Client: The target is a TonB-dependent receptor from Tenacibaculum: MFKKTPFFFLMIFSVALSAQISLKGKVYDEYLDPLPNVSIKSLQSTAATTSTSAGDFTLIIARKLPCIIQVSATGHKKEVIQIKSLDQELNIVLKELK

The starting antibody Fv is: VH: QVQLQESGPGLVKPSETLSLTCTVSGFSVSSEPWHWVRQAPGKGLEWLGVILGGAFNDYNTPFTSRLTISVDTSKNQFSLKLSSVTAADTAVYYCARFWSRVLDHWGQGTLVTVSS VL: EIVLTQSPDFQSVTPKEKVTITCRASQSVNSYLHWYQQKPDQSPKLLIKHASTLESGIPSRFSGSGSGTDFTLTINSLEAEDAATYYCQQSNSRSLTFGQGTKLEIK

Predicted structure:
Amino acid sequence: MFKKTPFFFLMIFSVALSAQISLKGKVYDEYLDPLPNVSIKSLQSTAATTSTSAGDFTLIIARKLPCIIQVSATGHKKEVIQIKSLDQELNIVLKELK
Amino acid sequence: QVQLQESGPGLVKPSETLSLTCTVSGFSVSSEPWHWVRQAPGKGLEWLGVILGGAFNDYNTPFTSRLTISVDTSKNQFSLKLSSVTAADTAVYYCARFWSRVLDHWGQGTLVTVSS
Amino acid sequence: EIVLTQSPDFQSVTPKEKVTITCRASQSVNSYLHWYQQKPDQSPKLLIKHASTLESGIPSRFSGSGSGTDFTLTINSLEAEDAATYYCQQSNSRSLTFGQGTKLEIK
Repeated sequence: MFKKTPFFFLMIFSVALSAQISLKGKVYDEYLDPLPNVSIKSLQSTAATTSTSAGDFTLIIARKLPCIIQVSATGHKKEVIQIKSLDQELNIVLKELK
Repeated sequence: QVQLQESGPGLVKPSETLSLTCTVSGFSVSSEPWHWVRQAPGKGLEWLGVILGGAFNDYNTPFTSRLTISVDTSKNQFSLKLSSVTAADTAVYYCARFWSRVLDHWGQGTLVTVSS
Repeated sequence: EIVLTQSPDFQSVTPKEKVTITCRASQSVNSYLHWYQQKPDQSPKLLIKHASTLESGIPSRFSGSGSGTDFTLTINSLEAEDAATYYCQQSNSRSLTFGQGTKLEIK
């Protein structure tokens, strides 16, 4: 019988509602100028975004930490970053390619 | 409006650590590069270092062994610690915001005197 | 390290005159050269950014020019309130440097 089903569905429903998170941050060059149009992609899903003219980004992903993102821009060295916590804004510095 | 305010002791004994805090309002301390600059009495401006929270610090070469810059996100503050001070470290200390390659907003400055 | 050398170190000037201050960099800073005004007991104030762009709220009598290694700050018609020390500063490198300063006084 499904006597525990309402409680179990509430627990699953609560977990499912909290299963999505916003990764927010800014991307800079090595001179600390904001970088626009930077590609930010999850390596664990199809989630992707680009940075604004101010270097800001917001990436919506499933709540599963740690997560791995790839950050890339034309003329810059690609960065792969592991995200372990949601409590901090991400500041990412890209180095120029040689 | 971005506002910056330096705070800390105005007098520090030689060989001790100079410790200052910059309180930021109008922006998140973790979202911008923040600088410390100082000026000895009657002298020019001297860049000390920069912090970009969670990413890196960079310090002017003479200070690399003595200087630490840190961020406290919960208080929206960033801080300077300069160890082993001498009279040569007596100066007005400024915090400043860096944006688009420029120091566009400066704190009021605080005088720190190193004296016995 | 990029060294910035200002000229002159000091100048006594008459109101309404044109004043020119130069800044020479030891190597190219492209257009990442900025000018600040500092009055006694005050923090520096940004005047000119990126060699020639006037900061908002700064009077139009101030102007900047140059690129590479040679830069100029001009005050076209000096006012008494312009008595101050002026600094150039470069951000072409992550290690910021300032010129030694130019003090202007009113005759």

Consultant: Every structure and binding outcome here is a prediction, not a measurement.

Client: Numbering sequentially along the heavy (H:) and light (L:) chains, what does L:N92H do?

Consultant: Predicted binding is about the same, so the starting design remains the current lead. Asparagine and histidine both only graze target Tyr31, though elsewhere H:Arg101 gains a salt bridge to target Asp29.

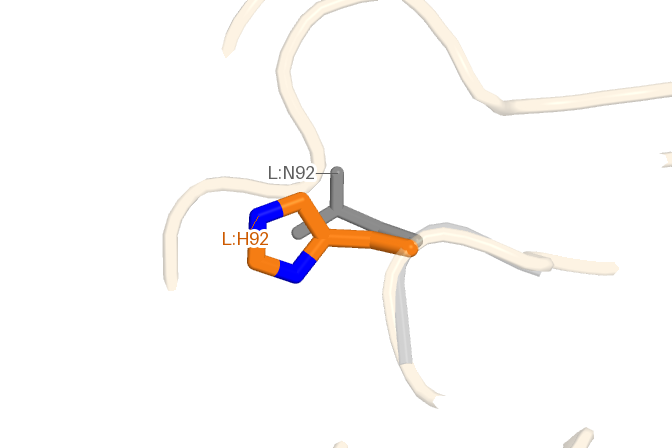
L:N92H, with the old side chain gray and the new orange; target residues, blue in close-ups, are too distant to appear. Each close-up shows one of several predicted models, with close polar atoms joined by dashes; the description keeps to bonds found in a majority of the models.

Client: And H:F98Y?

Consultant: It is predicted to bind about as well, and is not kept. Either ring rests against target Leu32. Tyrosine adds a hydrogen bond to the backbone of target Tyr31, perhaps only repaying the cost of taking its hydroxyl out of water.

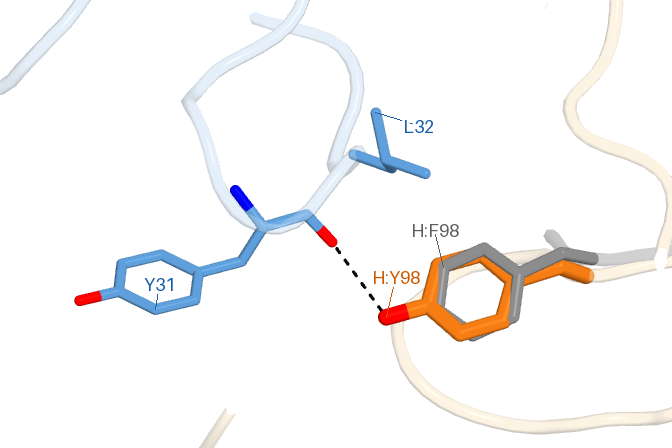
H:F98Y beside target Tyr31 and Leu32.

Client: What about H:R101I?

Consultant: That variant is predicted to bind far worse and is dropped. Arginine lies against target Tyr31 and forms a salt bridge with target Asp33; with isoleucine, the antibody cannot be placed reliably. This acidic loop probably needs a long, positive partner.

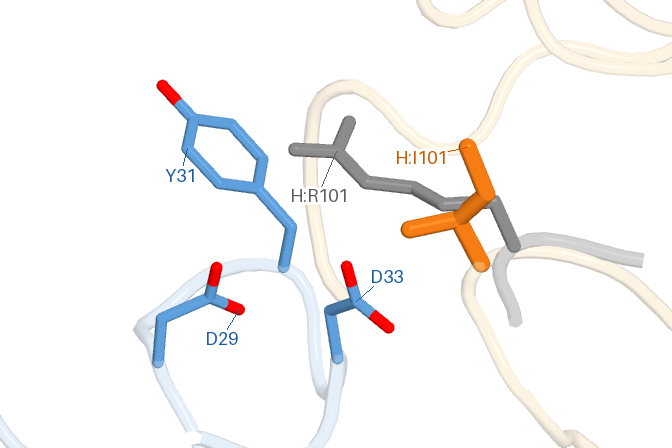
H:R101I with target Asp29, Tyr31 and Asp33.

Client: How does H:F56L fare?

Consultant: It is predicted to bind better and becomes the current lead. In heavy-chain CDR2, phenylalanine touches target Leu32 and Val93, while leucine keeps only the former. A smaller hydrophobic group may fit more comfortably, but the contacts alone don't explain the gain.

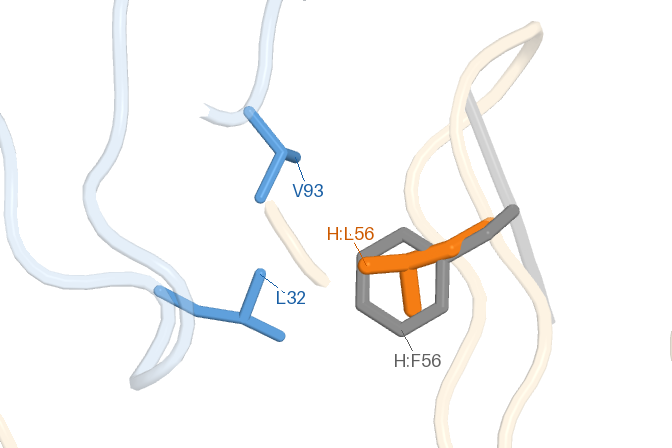
H:F56L near target Leu32 and Val93.

Client: Next door, H:A55G?

Consultant: Predicted binding is much worse, so alanine stays. Its packing against target Asn91 gives way to a backbone hydrogen bond. Neighbors gain contacts, but heavy-chain CDR1 loses hydrogen bonds to target Asn91 and Tyr28 and its salt bridge to target Lys26. Glycine's flexibility may let the interface shift.

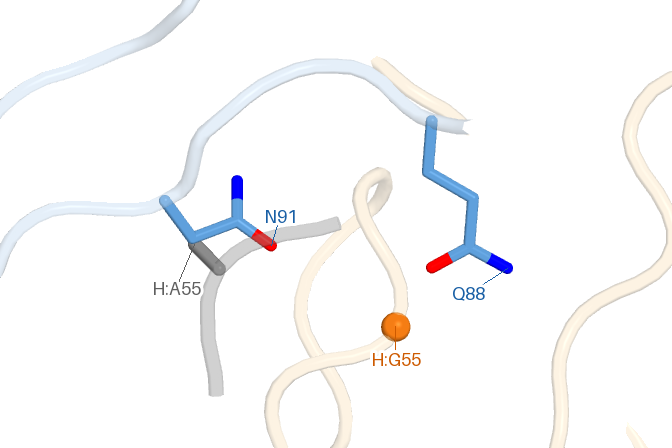
H:A55G with target Gln88 and Asn91, the old binder overlaid on the new pose.

Client: What happens with H:S31D/H:S100G?

Consultant: The pair is predicted to bind worse and is set aside. H:Asp31 retains serine's backbone hydrogen bond to target Tyr28 but brings negative charge near target Glu89, even as H:Ser30 gains a bond there. Either residue at H:100 just brushes target Asp33. Repulsion is plausible, though the edits aren't separated.

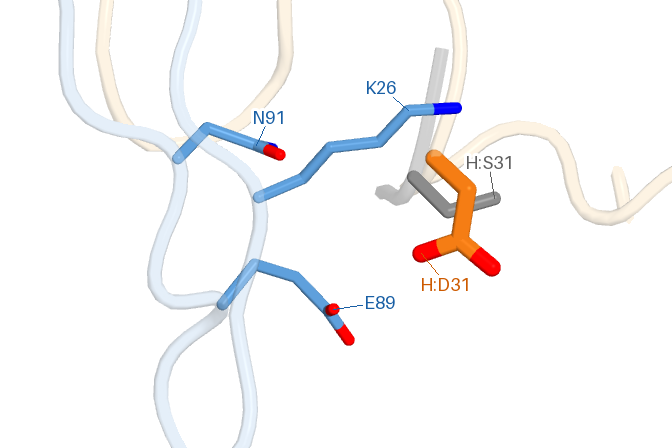
H:S31D among target Lys26, Glu89 and Asn91.

Client: And H:L56G?

Consultant: It is predicted to bind worse, so leucine remains. Glycine gives up the packing on target Leu32, and L:Arg94 loses its hydrogen bond to the backbone of target Glu30. Some hydrophobic bulk seems useful here.

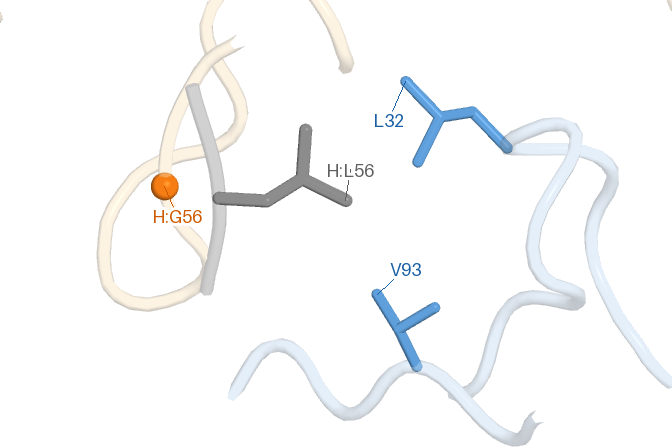
H:L56G beside target Leu32 and Val93.

Client: What does H:L52M do?

Consultant: Predicted binding falls sharply, and the edit is discarded. H:Leu52 nestles against target strand residues Tyr28 and Asn91, whereas methionine yields no dependable pose. Both are hydrophobic, so shape probably matters.

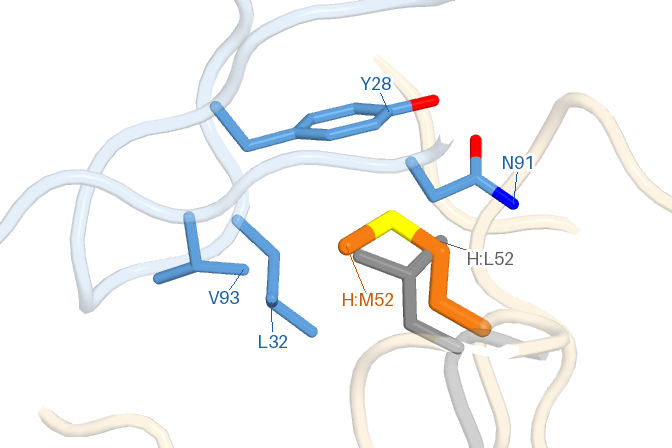
H:L52M with target Tyr28, Leu32, Asn91 and Val93.

Client: How about H:S31G/H:L52I?

Consultant: Together they are predicted to bind far worse, and neither is kept. Glycine preserves the backbone bond to target Tyr28, and isoleucine still meets target Tyr28 and Asn91. However, H:Ser30 loses its backbone bond to target Asn91, and H:Trp99 leaves target Pro34 and Ala54. Either edit could be responsible.

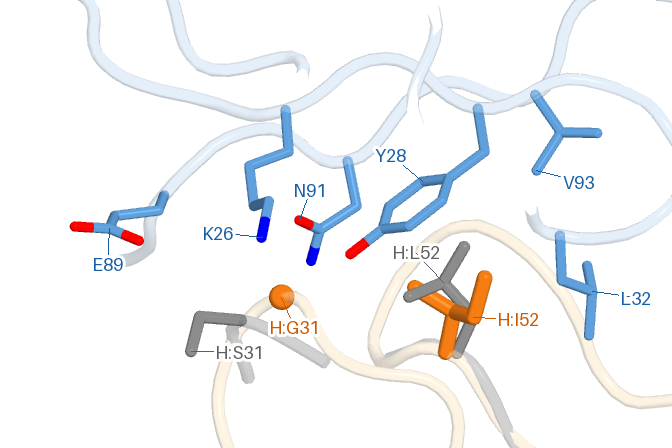
H:S31G/H:L52I amid target Lys26, Tyr28, Leu32 and Asn91.

Client: And H:L52E/L:R94F?

Consultant: This pair is predicted to bind much worse, leaving the current lead unchanged. It replaces the leucine against target Tyr28 and Asn91, and the arginine that touches target Leu32 and bonds to the backbone of target Glu30. No trustworthy pose emerges. Burying a charge or losing that bond could each hurt.

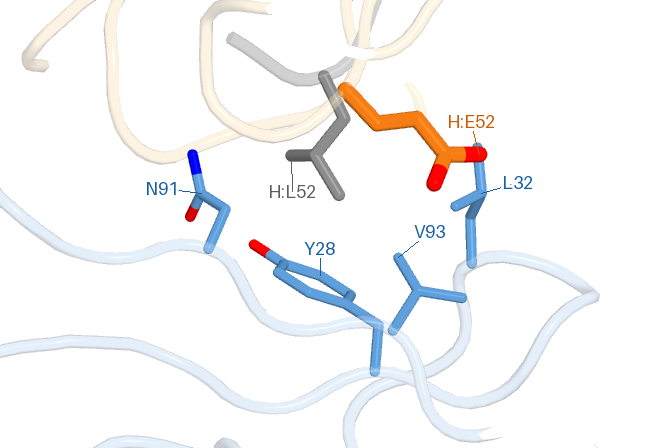
H:L52E overlaid on the earlier design's pose, near target Tyr28 and Asn91.

Client: What comes of H:P33I?

Consultant: Little changes in predicted binding, so proline stays. Isoleucine covers the same target residues, Tyr28 and Leu32. The swap seems tolerated, although H:Ser31 loses its bond to the former and H:Val50 its contact with the latter.

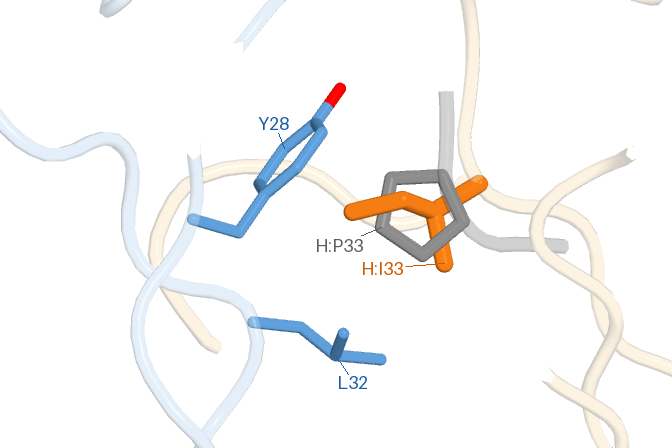
H:P33I against target Tyr28 and Leu32.

Client: What about H:S30N/H:S100R?

Consultant: This design is predicted to bind better and takes over as the current lead. H:Asn30 keeps the backbone bond to target Asn91 and adds a hydrogen bond to the backbone of target Glu89. Where H:Ser100 hardly reaches target Asp33, arginine lies on target Pro34 and bonds to the backbone of target Ser53. Framework H:Thr73 also meets target Gln88. Longer reach may help at both sites, but neither edit earns separate credit.

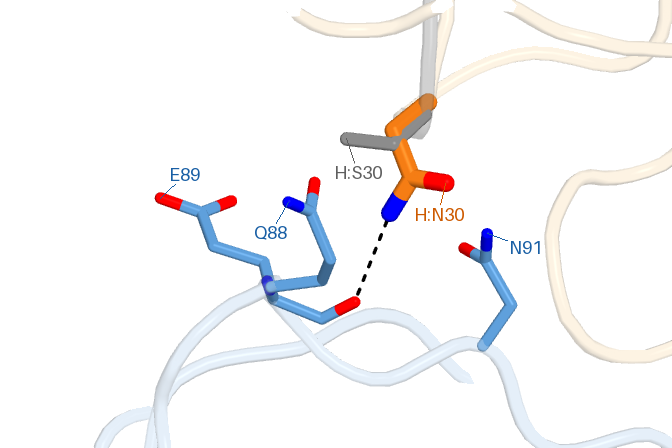
H:S30N with target Gln88, Glu89 and Asn91.

Client: And H:E32N/L:N92H?

Consultant: Predicted binding improves, so both edits enter the current lead. H:Asn32 gives up glutamate's salt bridge to target Lys26 and only skims target Tyr28, while L:His92, like asparagine, scarcely meets target Tyr31. H:Trp99 now lies against target Lys26, and H:Arg101 loses its bridge to target Asp29. The neutral first round hints that H:E32N matters more, perhaps by freeing the lysine for tryptophan, but it is not tested alone.

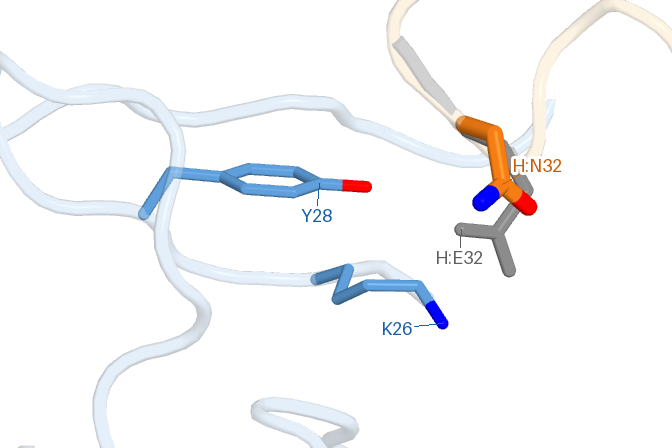
H:E32N near target Lys26 and Tyr28.

Client: How does H:P33F do?

Consultant: It is predicted to bind far worse and is rejected. Like proline, phenylalanine contacts target Tyr28 and Leu32, but H:Val50 and H:Leu56 lose target Leu32, and H:Trp99 loses target Ala54. Since isoleucine is tolerated, the ring is probably too bulky.

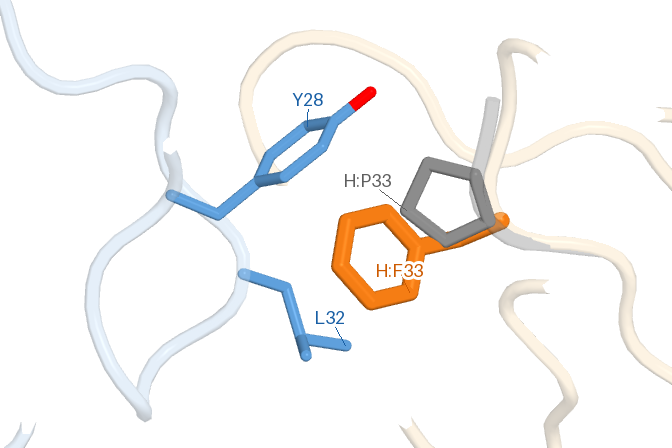
H:P33F beside target Tyr28 and Leu32.

Client: What of H:S31R/H:L56N?

Consultant: Predicted binding is far worse, so neither carries forward. H:Arg31 adds salt bridges to target Asp56 and Glu89 and a backbone bond to target Lys26, but sits near that lysine's positive charge. H:Asn56 abandons target Leu32 and merely grazes target Val93. H:Gly53 and H:Ala55 also lose target Asn91, and H:Trp99 loses target Lys26. The new bridges apparently cannot offset all this.

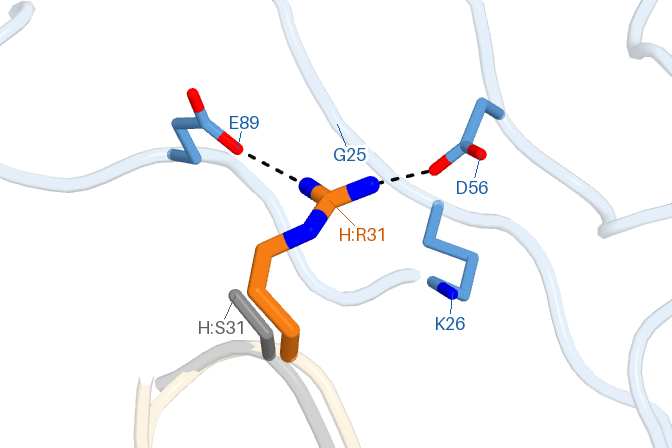
H:S31R with target Lys26, Asp56 and Glu89.

Client: And H:L52W/L:R94Y?

Consultant: The combination is predicted to bind much worse and is dropped. Leucine's fit against target Tyr28 and Asn91, and arginine's against target Glu30 and Leu32, give way to an uncertain pose. The large rings may crowd the site, though their effects can't be separated.

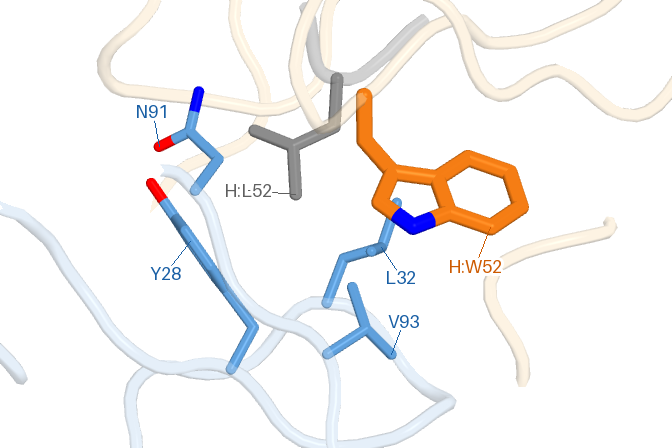
H:L52W overlaid on the earlier design's pose, by target Tyr28 and Asn91.

Client: What does H:N30S/H:P33F give?

Consultant: A design predicted to bind far worse, so the current lead stands. It replaces the asparagine bonded to target Glu89 and Asn91 and the proline against target Tyr28 and Leu32, and cannot be positioned with confidence. Phenylalanine is the likelier cause, given its effect alone.

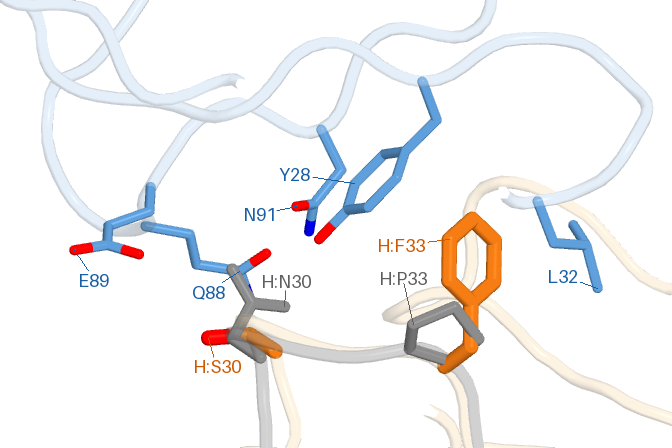
H:N30S/H:P33F with target Tyr28, Leu32, Glu89 and Asn91.

Client: And H:L52I/L:S31K?

Consultant: It is predicted to bind far worse and is not adopted. Isoleucine still touches target Tyr28 and Asn91, but H:Gly53 and H:Ala55 lose target Asn91 and H:Leu56 loses target Leu32, while L:Arg94 gains packing on target Glu30 and Tyr31. Neither residue at L:31 makes steady contact, so isoleucine's branching near the backbone may be disturbing its loop.

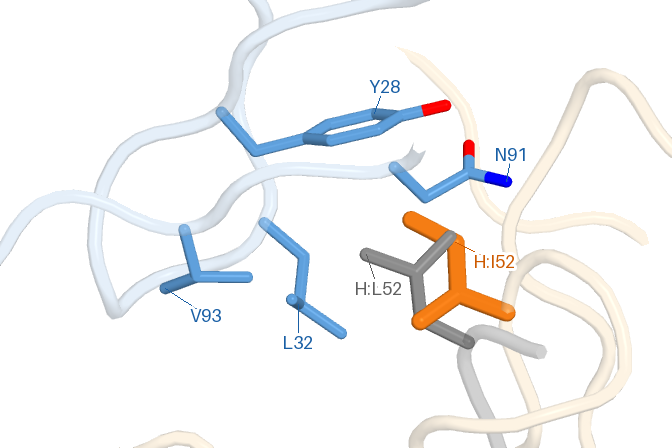
H:L52I among target Tyr28, Leu32, Asn91 and Val93.

Client: Which design is best overall?

Consultant: The one carrying H:S30N/H:E32N/H:F56L/H:S100R/L:N92H, which has a confidently modelled interface and is predicted to bind far better than the start: VH: QVQLQESGPGLVKPSETLSLTCTVSGFSVNSNPWHWVRQAPGKGLEWLGVILGGALNDYNTPFTSRLTISVDTSKNQFSLKLSSVTAADTAVYYCARFWRRVLDHWGQGTLVTVSS VL: EIVLTQSPDFQSVTPKEKVTITCRASQSVNSYLHWYQQKPDQSPKLLIKHASTLESGIPSRFSGSGSGTDFTLTINSLEAEDAATYYCQQSHSRSLTFGQGTKLEIK

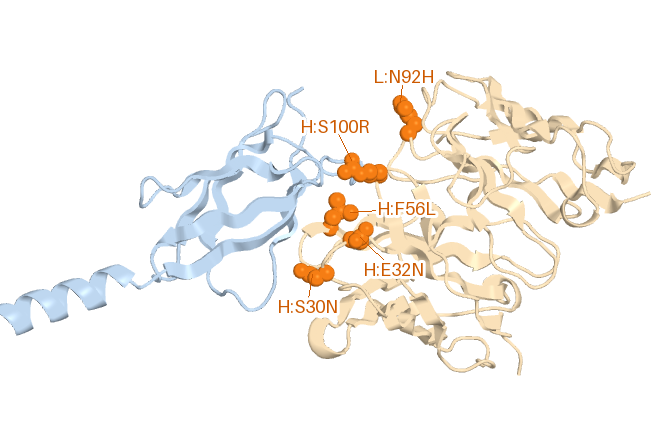
The whole final complex, target pale blue and binder pale orange, with side chains that differ from the start as orange spheres.

Client: What does this target want from a binder?

Consultant: The predictions favor closely fitted hydrophobic side chains around target Tyr28, Leu32 and Asn91: leucine at H:52 and H:56, proline or isoleucine at H:33, alanine at H:55 and an aromatic ring at H:98, alongside H:Val50. Backbone hydrogen bonds from H:Asn30, H:Ser31 and H:Gly53 line this patch.

Along the target's loops, they favor long side chains that both pack and make polar contacts. H:Arg101 meets target Tyr31 and Asp33, L:Arg94 meets target Glu30 and Leu32, and H:Arg100 meets target Pro34 and Ser53. H:Trp99 spans target Lys26, Pro34 and Ala54, and H:32 can be neutral.

They disfavor replacing H:Leu52, even conservatively, as well as isoleucine at H:101, phenylalanine at H:33 and glycine at H:55 or H:56. Charge at H:31 is also suspect, though seen only in paired edits. Overall, they favor preserving the central fit over simply adding hydrogen bonds or salt bridges.